# A minibinder against a barstar domain protein from Candidatus Accumulibacter

Target, a barstar (barnase inhibitor) domain-containing protein from unclassified Candidatus Accumulibacter: MSSPPFSALLRQPARAGIYHLPENLRKKLPEACAKAGFACLSADLRGIRTSDDALAALGLGLGFPDWFGANFDALNDCLTDFSWQEAGGYVILLQGADALAAGDPQGFATLNAVFAAAVEAWREQDVALWIFYDRPAGALSTLPVPT

Starting minibinder, 94 residues: SPLSVEERLERLLEEFVEAAREGEEDEEIYEEFGEALIERFAEIEPDMQEANYYFMEIFDVAFGDEEEEEESEEEALERLRRLIEEFNEAIRNQ

This is the structural model for those sequences.
Amino acid sequence: MSSPPFSALLRQPARAGIYHLPENLRKKLPEACAKAGFACLSADLRGIRTSDDALAALGLGLGFPDWFGANFDALNDCLTDFSWQEAGGYVILLQGADALAAGDPQGFATLNAVFAAAVEAWREQDVALWIFYDRPAGALSTLPVPT
Amino acid sequence: SPLSVEERLERLLEEFVEAAREGEEDEEIYEEFGEALIERFAEIEPDMQEANYYFMEIFDVAFGDEEEEEESEEEALERLRRLIEEFNEAIRNQ
């Protein structure tokens, strides 16, 4: 069983973006990141229904510095900085965002707009930032894949 | 003349499926198929949401960890064919 295709995919800044990551690839993500020289970060959003709680969970899960103010502007600043987490590229896995998508759809849309802007900021520097969600389907219709 | 990326992908799909059915451990076929998939993905617009979804499902079936799936290998290969059909259809519809 080979993981070179997955690490090769990750090293494509032109295709970095926001995607659903199915279960089998999700299990291989740490190995693929290590092979690509990427930071492999995750945040647990299971059961979180508001953007305020999601921002707090992101700060904790992604290891943001203590100046993170748990708002969308601060999220953008951290996502486009990562000076405390030097790597060849970045992968962020978000677990269980379905409760947020259902409970606060506007907050979820704003979150993904911030992710999309960060992906583009890194792409301009030839660095890939990948945002992966572990839940499929209805969430994809609301994810801001670059619009 | 060289094949289009889509034509190369279709050829390599058949080689990939045949190798998997025979129980062959041909890393070269797996790598070539993966490269063709990535090349095809690079040709579509980033906002093709349906195509992006099918791409990740294809990649998962082809290169994911099979031992934790409830599917048999043959069921997975049939799903791979259907997913590639859906992928191409999504591209044509966008």
């Amino acid at each position: 069983m080979s993981s070179p295709p997955f690490s090769a995919l990750l090293r494509q800044p032109a295709r970095a973006g926001i995607y659903h990551l199915p279960e089998n690839l999700r299990k291989k993500l740490p190995e693929a990141c290590a092979k690509a020289g990427f930071a492999c970060l995750s945040a647990d959003l299971r059961g979180i229904r508001t953007s305020d709680d999601a921002l707090a969970a992101l700060g904790l899960g992604l290891g943001f510095p203590d100046w993170f103010g748990a708002n969308f502007d601060a999220l953008n600043d951290c996502l486009t900085d990562f000076s405390w987490q030097e790597a060849g590229g970045y992968v962020i896995l978000l677990q269980g965002a379905d409760a947020l998508a259902a409970g606060d759809p506007q907050g979820f849309a704003t979150l993904n707009a911030v992710f999309a802007a960060a992906v583009e900021a890194w792409r301009e520097q030839d660095v890939a930032l990948w945002i992966f969600y572990d839940r499929p389907a209805g969430a994809l219709s609301t994810l801001p894949v670059p619009t | 003349s060289p094949l289009s990326v889509e034509e190369r992908l279709e050829r390599l799909l058949e080689e990939f499926v045949e190798a998997a059915r025979e129980g062959e451990e041909d890393e070269e076929i797996y790598e070539e198929f993966g490269e063709a998939l990535i090349e095809r993905f690079a040709e579509i617009e980033p906002d093709m949401q349906e195509a992006n979804y099918y791409f990740m499902e294809i990649f998962d079936v082809a290169f994911g960890d099979e031992e934790e799936e409830e599917e048999s290998e043959e069921e997975a290969l049939e799903r791979l064919r259907r997913l590639i059909e859906e992928f191409n259809e999504a591209i044509r519809n966008q």

The site lies mainly near the target's N-terminus, where Pro5, Phe6, Leu9, Tyr19, Pro22 and Leu25 offer a largely nonpolar surface bordered by Gln12, Arg15, Asn24 and Lys28. The binder covers it with its second and third helices and adjoining loops. Structures and binding effects here are computed estimates, presumably reasonable but never measured. Each trial mutates the baseline, the best design so far.

1. p.Asp60Glu lengthens an acid in the binder's third helix. Asp60 rests against target Pro22, Asn24 and Leu25, hydrogen-bonding to the Asn24 side chain and the backbone of Asn24 and Leu25. Predicted affinity falls. Glu60 keeps the packing but, of those bonds, only that to the Asn24 backbone. The extra methylene probably pushes the carboxylate out of register, and new contacts from binder Phe63 and Asp65 do not compensate.

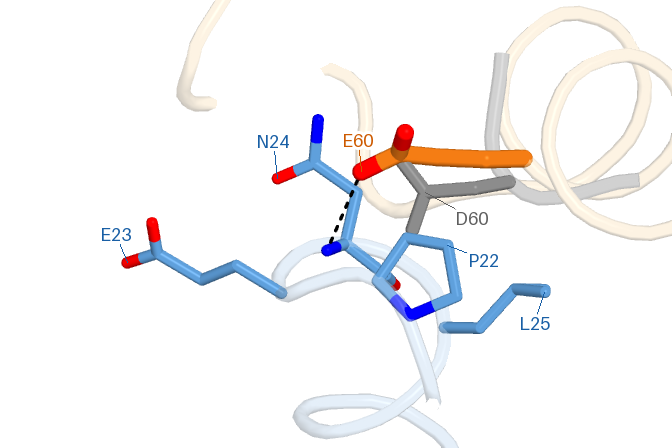
Binder p.Asp60Glu beside target Pro22, Asn24 and Leu25, with the old side chain gray, the new one orange and target residues blue. Each close-up shows one of several predicted models, with close polar atoms joined by dashes; the text goes by what most predictions agree on, which may be fewer bonds.

2. p.Gly64Gln adds a side chain in the loop after the third helix, where glycine only grazes target Asn24 and Lys28. The result is a steep fall in predicted affinity. Gln64 hydrogen-bonds to Asn24, but binder Phe59 loses target Leu9, and Ile38 trades target Gln12 for Pro5. The loop may need glycine's flexibility to seat the helices.

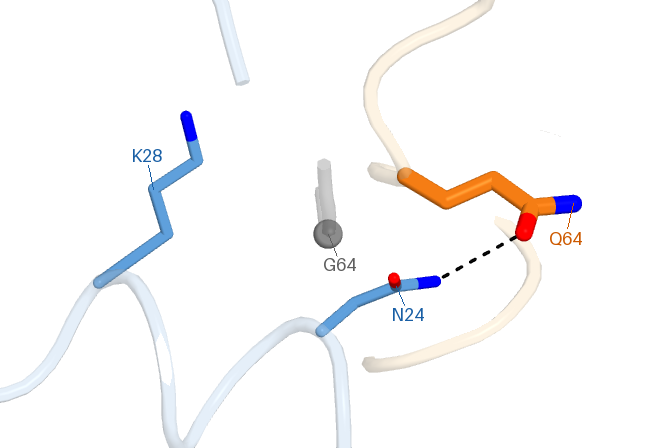
Binder p.Gly64Gln near target Asn24 and Lys28.

3. p.Ile38Trp enlarges a second-helix residue that lies against target Ala8, Leu9 and Gln12. Predicted affinity falls sharply, and the binder cannot be placed reliably. An indole is probably too bulky to fit against this target helix.

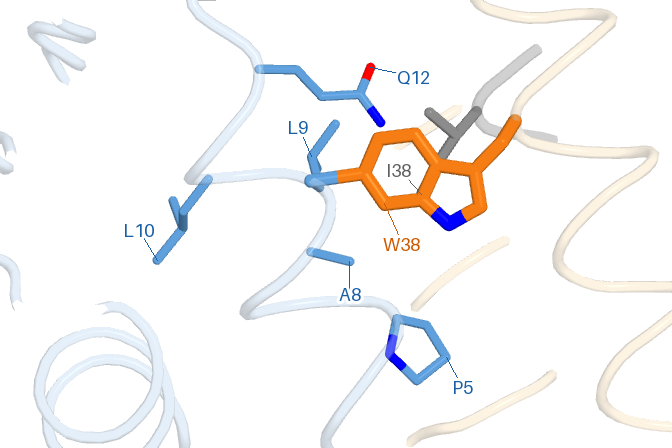
Binder p.Ile38Trp with target Ala8, Leu9 and Gln12.

4. p.Phe41Lys + p.Phe63Tyr alters two binder rings. Phe41, in the second helix, touches target Leu9, Arg15 and Tyr19 and makes a backbone hydrogen bond with Arg15; Phe63, in the third, meets target Pro5. Together the mutations bring a large fall in predicted affinity and leave the pose uncertain. Lysine plausibly suits neither nonpolar Leu9 nor positive Arg15, but the tyrosine may share the blame.

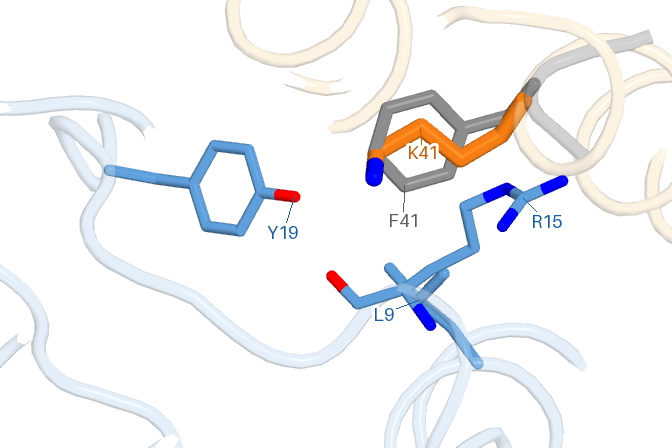
Binder p.Phe41Lys, laid onto the baseline's pose, with target Leu9, Arg15 and Tyr19.

5. p.Phe63Trp widens the binder ring that sits on target Pro5. Predicted affinity falls a long way, with no dependable binding geometry. Aromatic rings often stack well on proline, so the likely problem is size or shape.

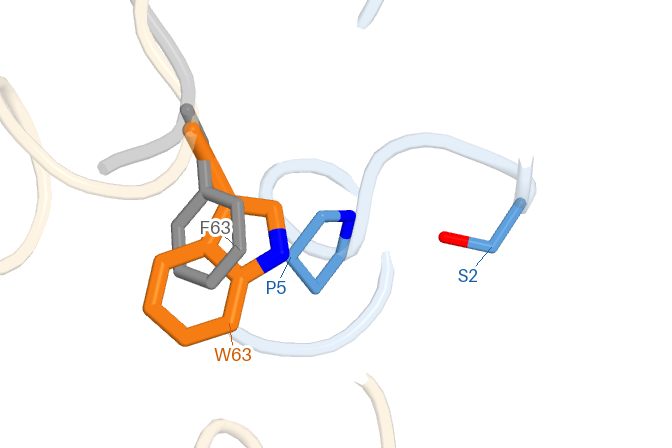
Binder p.Phe63Trp near target Ser2 and Pro5.

6. p.Phe59Val shrinks a third-helix residue nestled among target Pro5, Phe6, Leu9 and Leu25. A heavy fall in predicted affinity follows, and no clear pose emerges. Valine presumably cannot fill this nonpolar hollow, and its β-branch is also less suited to a helix.

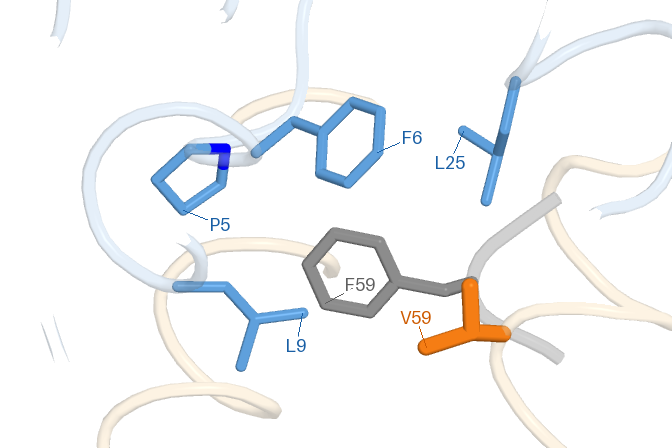
Binder p.Phe59Val among target Pro5, Phe6, Leu9 and Leu25.

7. p.Phe55Tyr + p.Phe59Tyr adds hydroxyls to neighboring rings on the third helix: Phe55 touches target Leu9, and Phe59 occupies the hollow just described. Predicted affinity falls steeply and the placement becomes unreliable. Burying a hydroxyl without a partner is costly, which could apply to either mutation.

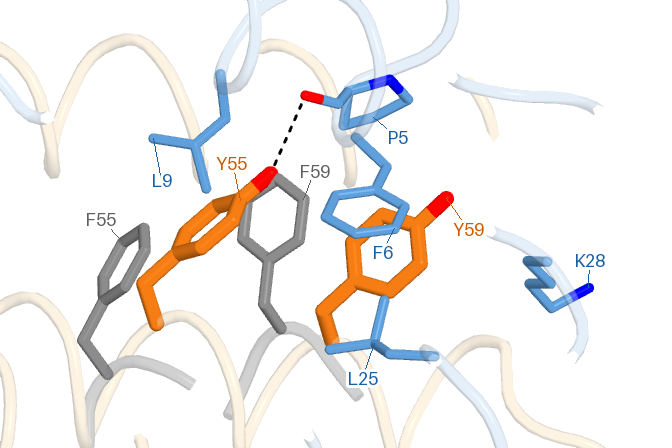
Binder p.Phe55Tyr + p.Phe59Tyr with target Pro5, Phe6, Leu9 and Leu25.

8. p.Phe41Met puts a flexible nonpolar chain in place of the binder ring between target Leu9, Arg15 and Tyr19. Here predicted affinity falls markedly. Met41 keeps Arg15, backbone bond included, and Tyr19, but loses Leu9, while binder Ile38 slips off target Gln12. Spanning this surface seems to take a broad, flat side chain.

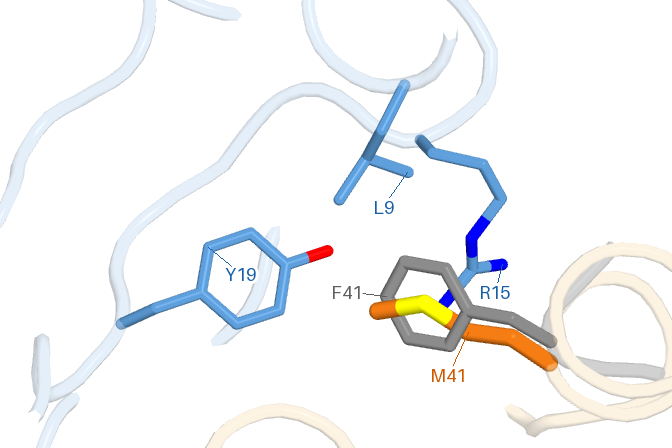
Binder p.Phe41Met with target Leu9, Arg15 and Tyr19.

9. p.Phe41Trp puts a larger ring against the same target residues, Leu9, Arg15 and Tyr19. Predicted affinity rises, and the variant becomes the baseline. Trp41 retains that packing and reaches target Trp130. The added aromatic surface apparently outweighs losing the backbone bond to Arg15 and binder Ile38's contact with Gln12.

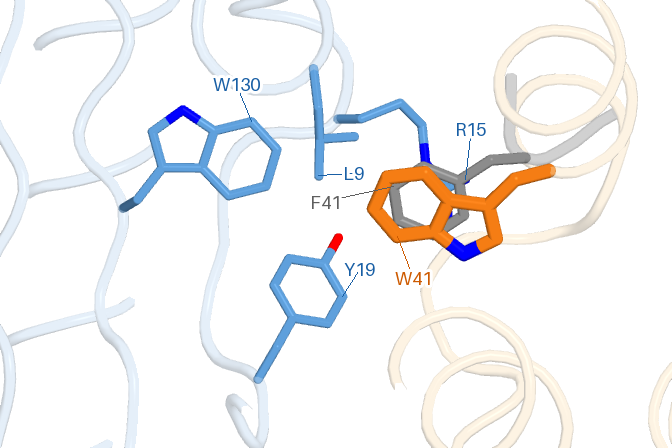
Binder p.Phe41Trp with target Leu9, Arg15, Tyr19 and Trp130.

10. p.Pro46Arg + p.Met56Phe changes a binder loop proline that skims target Arg15 and a third-helix methionine lying on target Tyr19 and Pro22. With this pair predicted affinity rises, and both mutations join Trp41 in the baseline. Arg46 forms a salt bridge with target Glu120 and a hydrogen bond to the Ala14 backbone, though it also lies against like-charged Arg123. Phe56 keeps methionine's partners and adds target Leu9, Leu21 and Phe132, while binder Glu57 leaves Pro22. Fuller nonpolar packing, the new polar links or both could explain the gain.

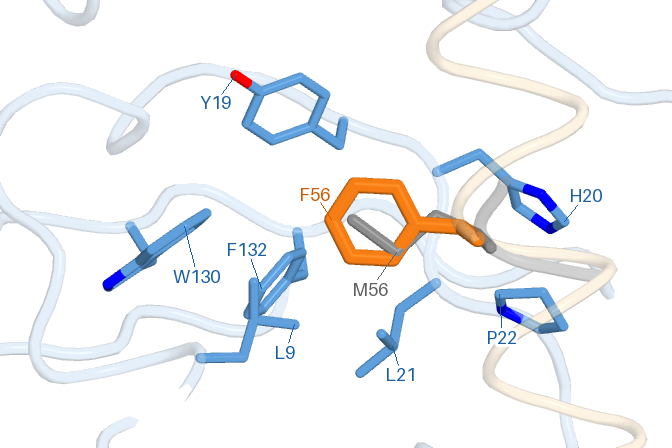
Binder p.Met56Phe among target Leu9, Tyr19, Leu21, Pro22 and Phe132.

11. p.Trp41Asn + p.Tyr53Ile replaces the binder indole touching target Leu9, Arg15, Tyr19 and Trp130, and a third-helix tyrosine that merely brushes target Pro144. Predicted affinity falls drastically, without a trustworthy pose. Small, polar asparagine is the likelier cause, given the result with Met41, but neither mutation is tested alone.

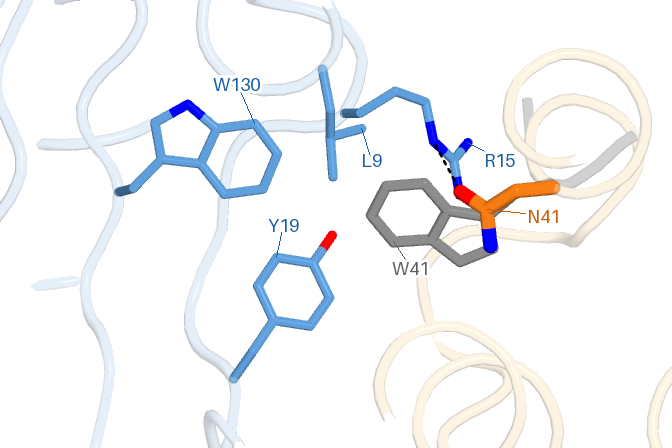
Binder p.Trp41Asn with target Leu9, Arg15, Tyr19 and Trp130.

12. p.Trp41Phe restores the original binder ring where tryptophan meets target Leu9, Arg15, Tyr19 and Trp130. Predicted affinity holds about level, and the baseline keeps Trp41. Phe41 gives up only Trp130, although binder Phe63 and Asp65 also lose contacts at target Asn24 and Lys28. With Arg46 and Phe56 present, the larger ring seems to matter less.

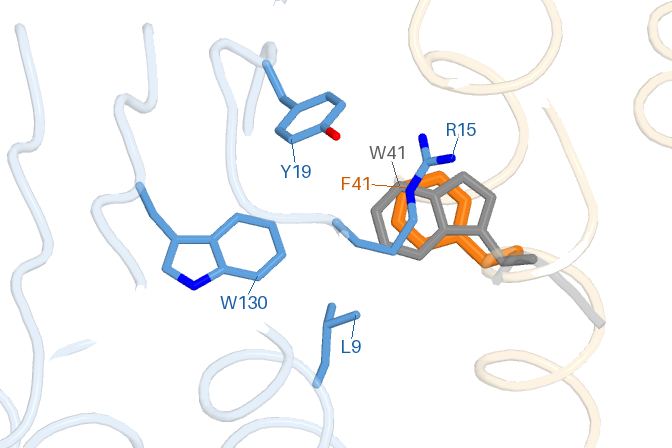
Binder p.Trp41Phe with target Leu9, Arg15, Tyr19 and Trp130.

13. p.Trp41Phe + p.Phe56Met combines that reversion with replacement of the binder ring among target Leu9, Tyr19, Leu21, Pro22 and Phe132. The fall in predicted affinity is large, and the pose is ill-defined. Since p.Trp41Phe alone is tolerated, Phe56 appears important, at least beside Phe41. This variant differs from the starting design only by Arg46, so the arginine seems insufficient by itself; why the pose is lost remains unclear.

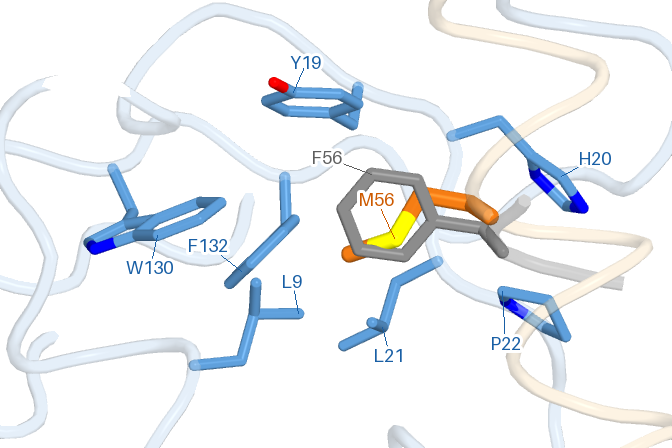
Binder p.Phe56Met among target Leu9, Tyr19, Leu21, Pro22 and Phe132.

14. p.Asp60Tyr swaps a ring for the binder carboxylate that lies by target Pro22 and hydrogen-bonds to Asn24 and Leu25. Predicted affinity falls sharply. Tyr60 touches Asn24 and Leu25 but bonds to neither; binder Phe56 also loses target Phe132, and Asp65 its backbone bond with Asn24. As with glutamate, the likely lesson is that a short acid best caps the start of this target helix.

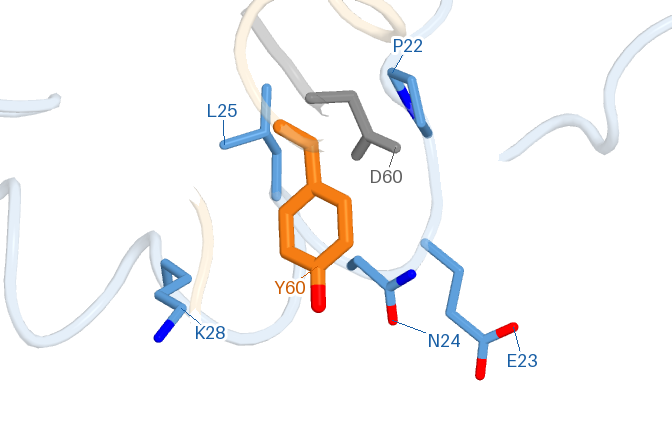
Binder p.Asp60Tyr beside target Pro22, Asn24 and Leu25.

15. p.Glu31Gln neutralizes a second-helix acid that leans on target Pro4. There is little change in predicted affinity, and the baseline stands. Gln31 finds no lasting partner; elsewhere binder Tyr53 gains target Leu143, while Phe63 and Asp65 lose backbone bonds. The Pro4 contact appears dispensable.

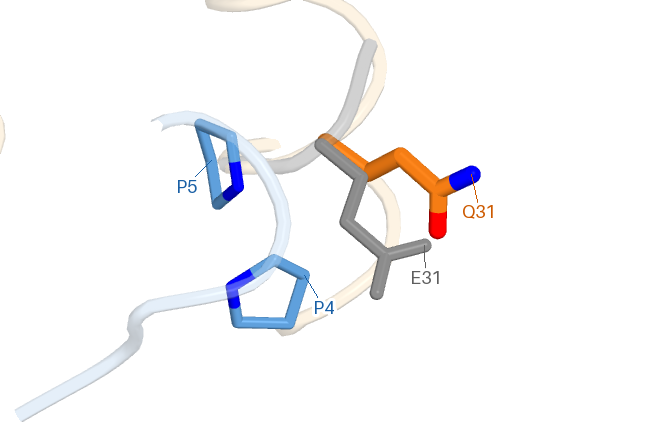
Binder p.Glu31Gln near target Pro4 and Pro5.

16. p.Tyr30Phe removes the hydroxyl from a second-helix ring touching target Met1. Predicted affinity is essentially unchanged, so Tyr30 stays. Phe30 leaves Met1 and only skirts target Pro5, suggesting that this edge contributes little.

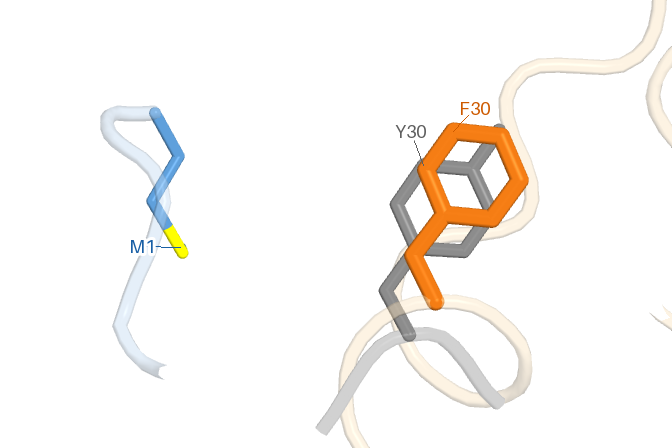
Binder p.Tyr30Phe near target Met1.

The best design is the baseline from trial 10, carrying p.Phe41Trp + p.Pro46Arg + p.Met56Phe. Its predicted affinity is far above that of the starting design, and its interface is modelled with confidence.

Final sequence: SPLSVEERLERLLEEFVEAAREGEEDEEIYEEFGEALIERWAEIERDMQEANYYFFEIFDVAFGDEEEEEESEEEALERLRRLIEEFNEAIRNQ

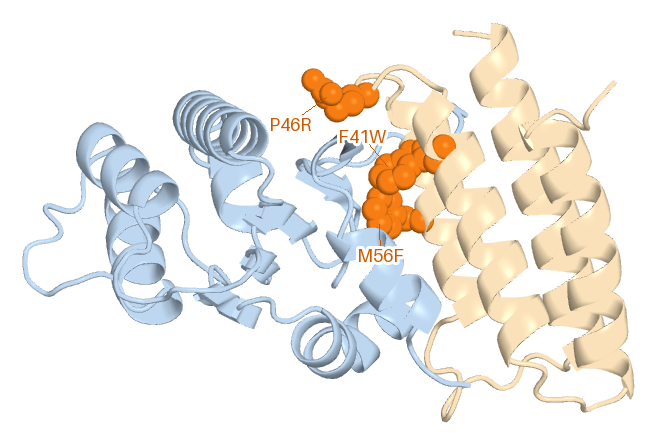
The final complex, target pale blue and binder pale orange, with side chains that differ from the start as orange spheres.

For this target, the predictions favor a closely fitted aromatic core around its Leu9 and Tyr19. Binder position 41 needs a ring, tryptophan or, alongside Arg46 and Phe56, phenylalanine. Phenylalanine is preferred at 56, reaching target Leu21 and Phe132, and at 59, in the hollow lined by target Phe6 and Leu25. Binder Ile38, Phe55 and Phe63 complete the nonpolar face.

At the rim, the predictions favor binder Asp60 for its hydrogen bonds to target Asn24 and Leu25, and glycine at 64. Binder Arg46 pairs with target Glu120, though its own benefit is unproven, and positions 30 and 31 tolerate conservative changes. The changes to avoid are tryptophan at 38 or 63, smaller or nonaromatic residues at 41 or 59, tyrosines at 55 and 59 together, and longer side chains at 60.